Minibinder for a bacterial YbhB/YbcL family Raf kinase inhibitor-like protein

Target, YbhB/YbcL family Raf kinase inhibitor-like protein: MKLESDAFSANGTIPSKYTCDRQDFSPPLKWDAPPTGTQSLALIVDDPDAPMGTFVHWVLYDLPTEITNLPEAVPNDATLASGGTQGKNDFGKLGYGGPCPPSGTHRYFFKLYALDRYLELASGATKEQLEAAMNGHILAAAELIGRYSRQR
Starting minibinder: ENIFELFDELNDEETRLVLKALSEMFADPGYDEERLYRRLRRRSRRAERVFRRILKLYRKLSPAEQKEARRRLNAMLYPFTKKNGPFDGDPDDQ

The predicted pose of the binder on its target:
Amino acid sequence: MKLESDAFSANGTIPSKYTCDRQDFSPPLKWDAPPTGTQSLALIVDDPDAPMGTFVHWVLYDLPTEITNLPEAVPNDATLASGGTQGKNDFGKLGYGGPCPPSGTHRYFFKLYALDRYLELASGATKEQLEAAMNGHILAAAELIGRYSRQR
Amino acid sequence: ENIFELFDELNDEETRLVLKALSEMFADPGYDEERLYRRLRRRSRRAERVFRRILKLYRKLSPAEQKEARRRLNAMLYPFTKKNGPFDGDPDDQ
């Protein structure tokens, strides 16, 4: 299972339109087929380089296995029209909040998980709650790293 | 008594000074705390006083409470720099 974006290459720069310096909506993502037995997908986006500890930018779970991509600008709703439920990011909001490093260049880890079940968590779950629910149910994981530094 | 209520005592310039100092301290475990105090004091005695009080309160917290406080401070820092600009390019500190 491999996770990619049409907007940036692995370890490449995230375009500013997906960040607090511009429109701040989500980038497009795409992935290939998850393993046989996958029942749902989950996505966590976080920044381990944040000065006061890892900062969570996006929590998304119970994605149907038929979904092989997300378009840019996924609305910050509790649920997606295509299926899937959004949790709470560290801005205190549902859905995606973009890179906004206070200084320097930070790494943003887009992590996709293939799960052997639907988790059926309500909207607003935190990363910690999602990880607890995924424990013992992860069939595969994929990672895409983007980088960003502020535009003056 | 509450770390986050202390920011209500500060204007935006002072908040920037305190948040920058906190971010530098947490990013580098070997950071010179006394250098941060002197830097803040030269710019604002109120900013220095609030920074000292934040650290005093933080150090009394349990490890779990400290983790939550750090999460909340990060969450304050990011919207603040969206509104007020990143710390890169700030004038040299003395």

The structures and binding effects described here are all computed predictions; none has been measured in a laboratory.

Round 1. The mutations are Y78M + D88L, made in the starting design. Y78, on helix 5 of the binder, hydrogen-bonds to the target's D47 and rests against its A50, F55, F91, C100 and P102. D88, in the loop after that helix, touches S103 and hydrogen-bonds to the backbone of G104. Predicted binding is unchanged, and the starting design remains the working design. M78 keeps F55, F91, C100 and P102, while L88 has only a marginal contact with R150, and binder K82 loses its salt bridge with the target's D24. Methionine is also large and nonpolar, which may be why the change at 78 is tolerated.

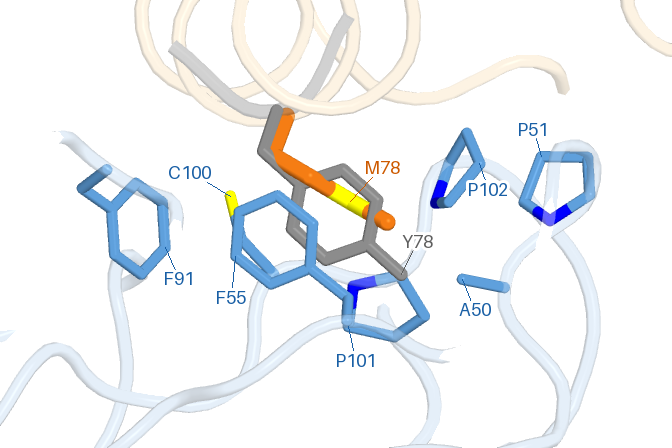
Close-up of Y78M with target residues A50, P51, F55, F91, C100, P101 and P102; the old side chain is gray, the new one orange and the target's residues blue. Each close-up shows one of several predicted models, with close polar atoms joined by dashes; the text counts only contacts that most of the models share.

Round 2. R71Y + L73V changes two neighbours on helix 5. In the working design R71 lies against the target's D90, and L73 against its M52. The pair is predicted to weaken binding greatly, so neither mutation is kept. The model no longer places the binder reliably, which leaves no new contacts to interpret. R71Y removes a positive charge near the acidic D90, a plausible cost, but the two mutations are not tested apart.

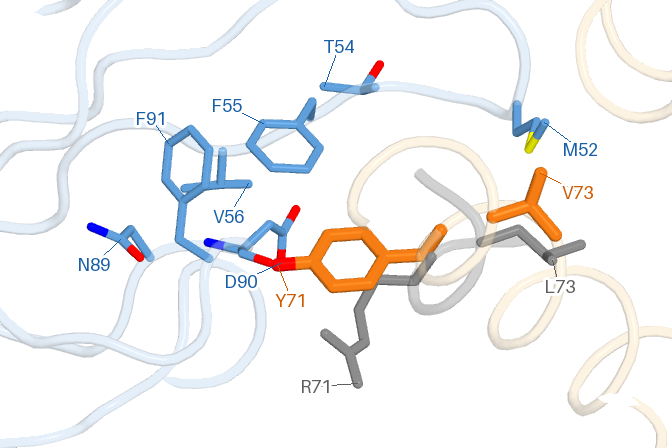
Close-up of R71Y + L73V, with the variant laid onto the earlier design's pose, near target residues M52, T54, F55, V56, N89, D90 and F91.

Round 3. F26S acts on helix 2, where F26 covers the target's M52. Predicted binding is unchanged, and F26 stays. S26 still touches M52. Elsewhere, binder K67 gains a salt bridge with the target's E128, R71 a hydrogen bond to the backbone of D90, and A75 a contact with F55, whereas Y78 loses A50 and K82 its salt bridge with D24. These gains may offset the loss of a large nonpolar side chain.

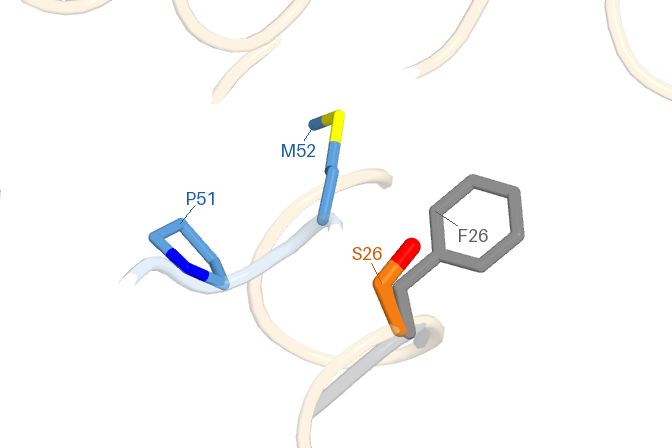
Close-up of F26S with target residues P51 and M52.

Round 4. The mutations are L22F + P86I. L22, on helix 2, only grazes the target's M52; P86, in the loop after helix 5, sits against R150. The double mutant is expected to be a weaker binder, and the working design stands. F22 does no more than L22 did, while I86 reaches P102, R150 and R152. The same three gains as in round 3 appear at K67, R71 and A75, but Y78 loses its hydrogen bond to D47 and its contacts with A50 and P102. Those losses may contribute, though the data do not say which mutation is responsible.

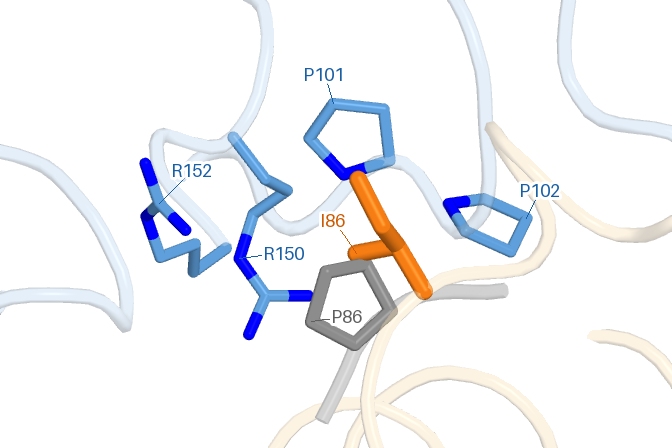
Close-up of P86I with target residues P101, P102, R150 and R152.

Round 5. A27W puts the largest natural side chain on helix 2 at a position where alanine makes only slight contact with the target's P51. It is predicted to weaken binding greatly, and A27 is retained. The model finds no reliable placement for this variant. Tryptophan is probably too bulky for a spot that alanine fits.

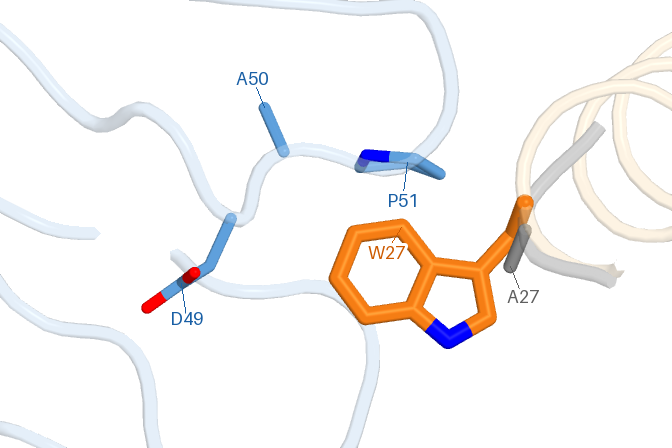
Close-up of A27W with target residues D49, A50 and P51.

Round 6. F87H replaces a loop phenylalanine that lies against the target's P102 and also pairs with it, backbone to backbone. Predicted binding is greatly reduced, and F87 remains. H87 has no lasting contact with the target, and neighbouring D88 loses its hydrogen bond to the backbone of G104. Histidine is aromatic too, but smaller and more polar, so it is likely a poorer partner for the nonpolar proline.

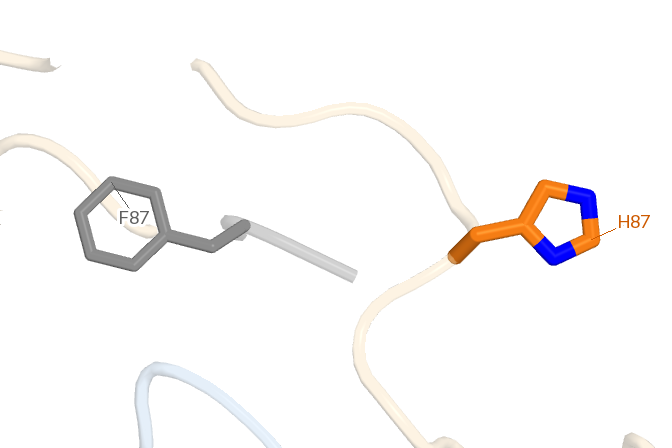
Close-up of F87H, with the old binder laid onto the new pose; no target residue is close enough to be drawn.

Round 7. D88F takes up the next loop position alone. D88 touches the target's S103 and hydrogen-bonds to the backbone of G104. This variant is expected to be a weaker binder, and D88 is kept. F88 turns to R150 and R152 instead. Losing the polar link to G104 may matter, although round 1 loses it as well, alongside Y78M, at no predicted cost.

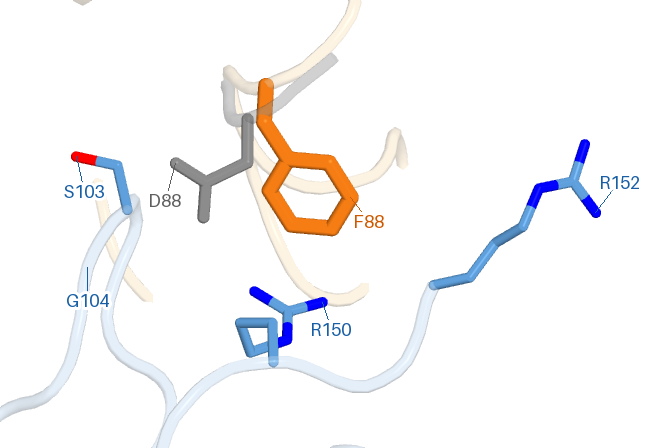
Close-up of D88F with target residues S103, G104, R150 and R152.

Round 8. T81N is on helix 5. T81 sits against the target's P102 and bonds to R150 twice, once through its backbone and once through its side chain. Predicted binding is reduced, and the threonine stays. N81 keeps P102 and the backbone hydrogen bond but not the side-chain one, and binder L77 loses its contact with P51. Asparagine's strongly polar amide may simply suit the nonpolar P102 less well.

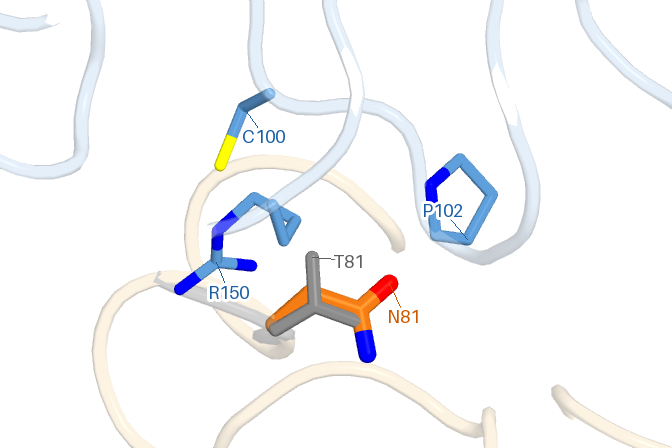
Close-up of T81N with target residues C100, P102 and R150.

Round 9. Y78S returns to the tyrosine of round 1, with its hydrogen bond to D47 and its contacts with the target's A50, F55, F91, C100 and P102. The mutation is predicted to weaken binding greatly, so Y78 is kept. The binder is no longer placed with any confidence. Serine is small and polar, and probably cannot replace so much contact with nonpolar residues.

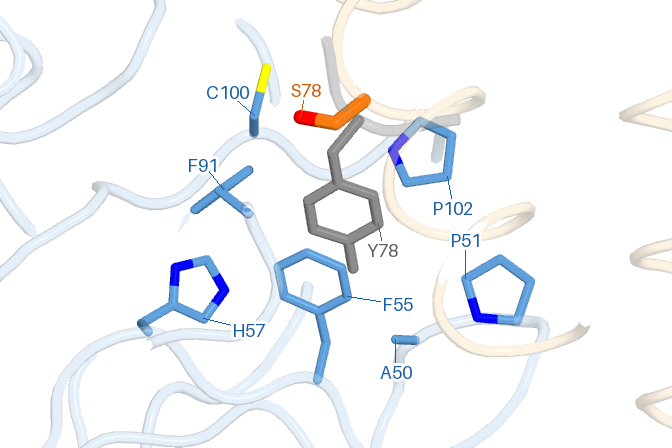
Close-up of Y78S with target residues A50, P51, F55, H57, F91, C100 and P102.

Round 10. T81V changes the same threonine as round 8, which touches the target's P102 and bonds to R150 through both backbone and side chain. The variant is expected to be a stronger binder, and V81 is carried forward. Valine keeps the contact with P102 and the backbone hydrogen bond to R150, giving up only the side-chain one. Its nonpolar side chain likely suits the proline better.

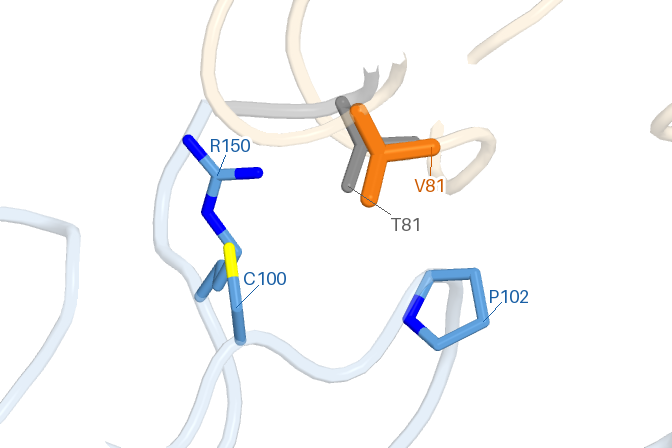
Close-up of T81V with target residues C100, P102 and R150.

Round 11. N74Q lengthens a helix 5 side chain. In the working design N74 touches the target's M52 and F55 and hydrogen-bonds to the backbone of G53. Predicted binding is improved, and Q74 joins V81 in the working design. Q74 keeps both contacts and hydrogen-bonds to the backbone of M52 as well as G53, while A27 on helix 2 gains a backbone-to-backbone hydrogen bond with P51. The longer side chain, with the same amide group, may be what allows the extra bond.

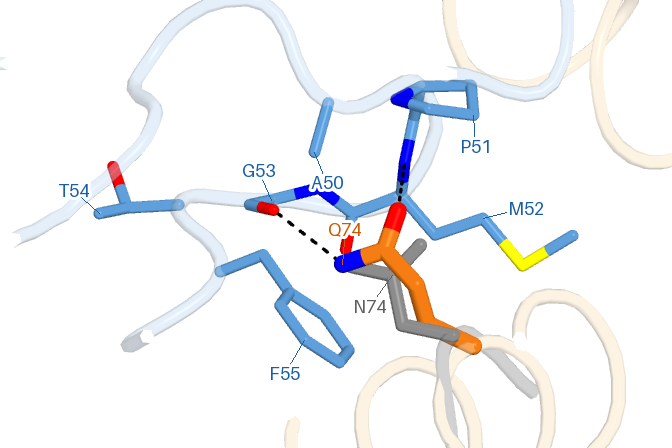
Close-up of N74Q with target residues A50, P51, M52, G53, T54 and F55.

Round 12. S23V is a helix 2 mutation at a serine that rests on the target's P51. It is predicted to weaken binding, and S23 stays. V23 still touches P51, but A27 loses both its backbone hydrogen bond and its contact with that proline. Valine's greater bulk may disturb the close approach nearby.

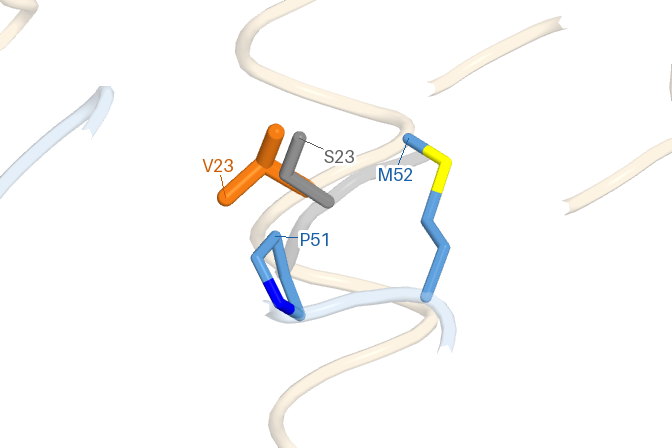
Close-up of S23V with target residues P51 and M52.

Round 13. N84H lies near the end of helix 5, where N84 has no lasting contact with the target. Predicted binding is unchanged, and N84 is kept. Position 84 now hydrogen-bonds to the target's R152, but through its backbone, so the histidine side chain itself adds no contact.

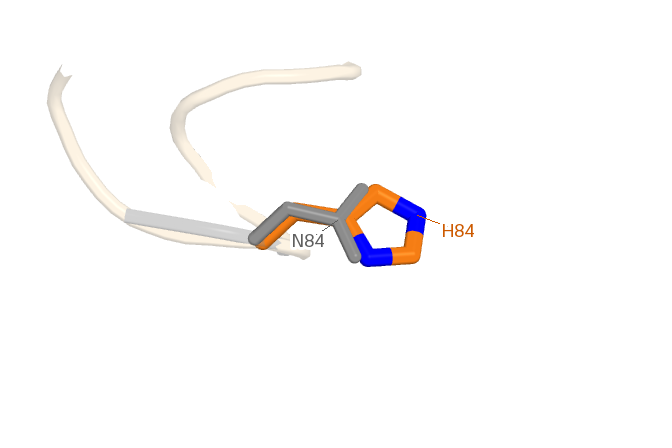
Close-up of N84H; no target residue is close enough to be drawn.

Round 14. The mutations are A27K + R70Y. A27 touches the target's P51 and pairs with it through the backbone; R70, on helix 5, just reaches M52. Together they are expected to make a much weaker binder, and both are dropped. K27 keeps the alanine's contacts, and Y70 touches M52 and G53 and hydrogen-bonds to their backbones, though Q74 loses its own bond to G53. The contacts do not account for so large a drop, and the mutations are not separated.

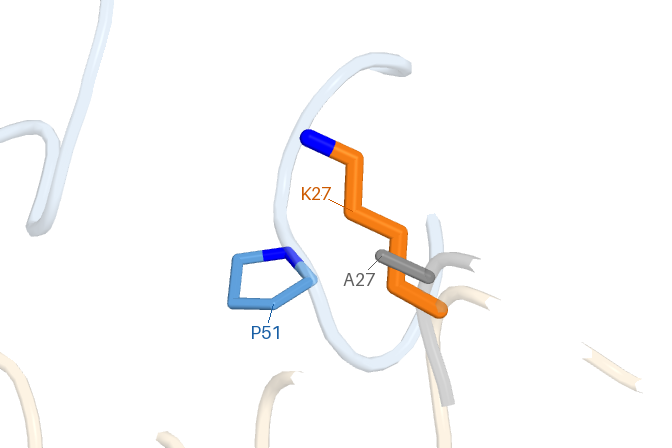
Close-up of A27K with target residue P51.

Round 15. L19F + Y78F pairs a helix 2 position that barely meets the target's M52 with the helix 5 tyrosine, which now touches F55, F91, C100 and P102 but no longer bonds to D47. Predicted binding is improved, and both mutations are carried forward. F78 keeps F55, F91 and P102, and F19 still barely meets M52. R70 gains a hydrogen bond to the backbone of M52, and R71 gains one to the backbone of D90 along with contact there; K82 loses D24 and C100. A fully nonpolar ring may suit the site around F55 and F91, but L19F could share the credit.

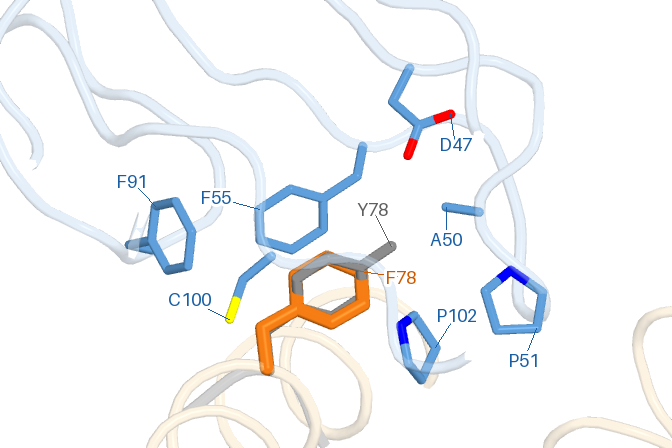
Close-up of Y78F with target residues D47, A50, P51, F55, F91, C100 and P102.

Round 16. The mutations are F26L + Q74E. F26 covers the target's M52, while Q74 touches M52 and F55 and hydrogen-bonds to the backbones of M52 and G53. The pair is predicted to weaken binding, and neither is kept. L26 still meets M52; E74 adds contact with A50 but loses the bond to G53. Glutamate's negative charge may be less welcome than a neutral amide, though F26L may also contribute.

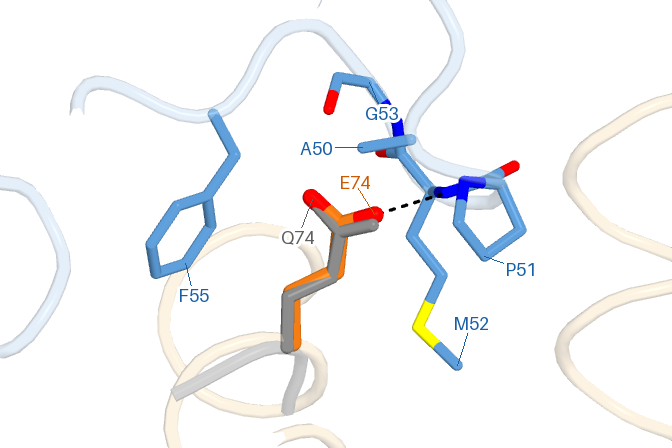
Close-up of Q74E with target residues A50, P51, M52, G53 and F55.

The best design overall is the one from round 15, carrying L19F, N74Q, Y78F and T81V. It is expected to be a much stronger binder than the starting design.

Final design: ENIFELFDELNDEETRLVFKALSEMFADPGYDEERLYRRLRRRSRRAERVFRRILKLYRKLSPAEQKEARRRLQAMLFPFVKKNGPFDGDPDDQ

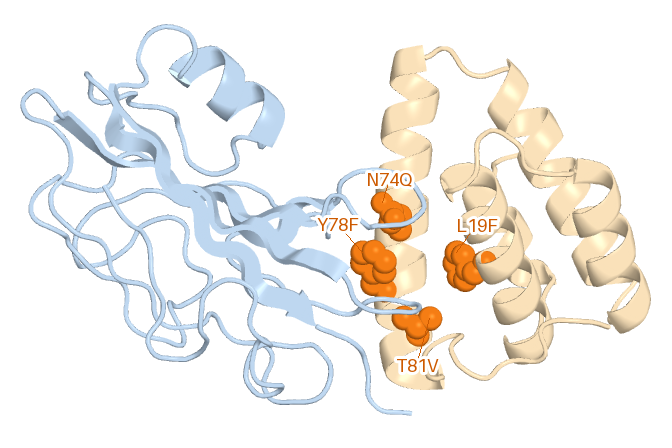
The whole final complex, with the target pale blue, the binder pale orange and the side chains that differ from the start shown as orange spheres.

What this target wants from a binder

The predictions favor a helix 5 that presents a large nonpolar side chain at position 78, against the target's F55, F91 and P102. Phenylalanine does best there, though it was tested with L19F; methionine is tolerated alongside D88L, and serine fails. Position 81, beside P102, favors valine over threonine, and threonine over asparagine. Position 74 favors a long, neutral amide that can bond to the backbones of M52 and G53: glutamine improves on asparagine, while glutamate looks worse, with F26L as a possible accomplice.

In the loop, position 87 calls for phenylalanine against P102, not histidine. Aspartate is the safer choice at 88, since phenylalanine alone is worse, yet leucine costs nothing in company with Y78M.

Helix 2 needs small residues near P51: serine rather than valine at 23, and alanine rather than tryptophan at 27. Lysine at 27 also looks risky, but was tried only with R70Y. Position 26 is more forgiving, as even serine is tolerated. R71 and L73 are best left alone, because changing both is very costly and the cause is unresolved; the same caution applies, more mildly, to L22 and P86.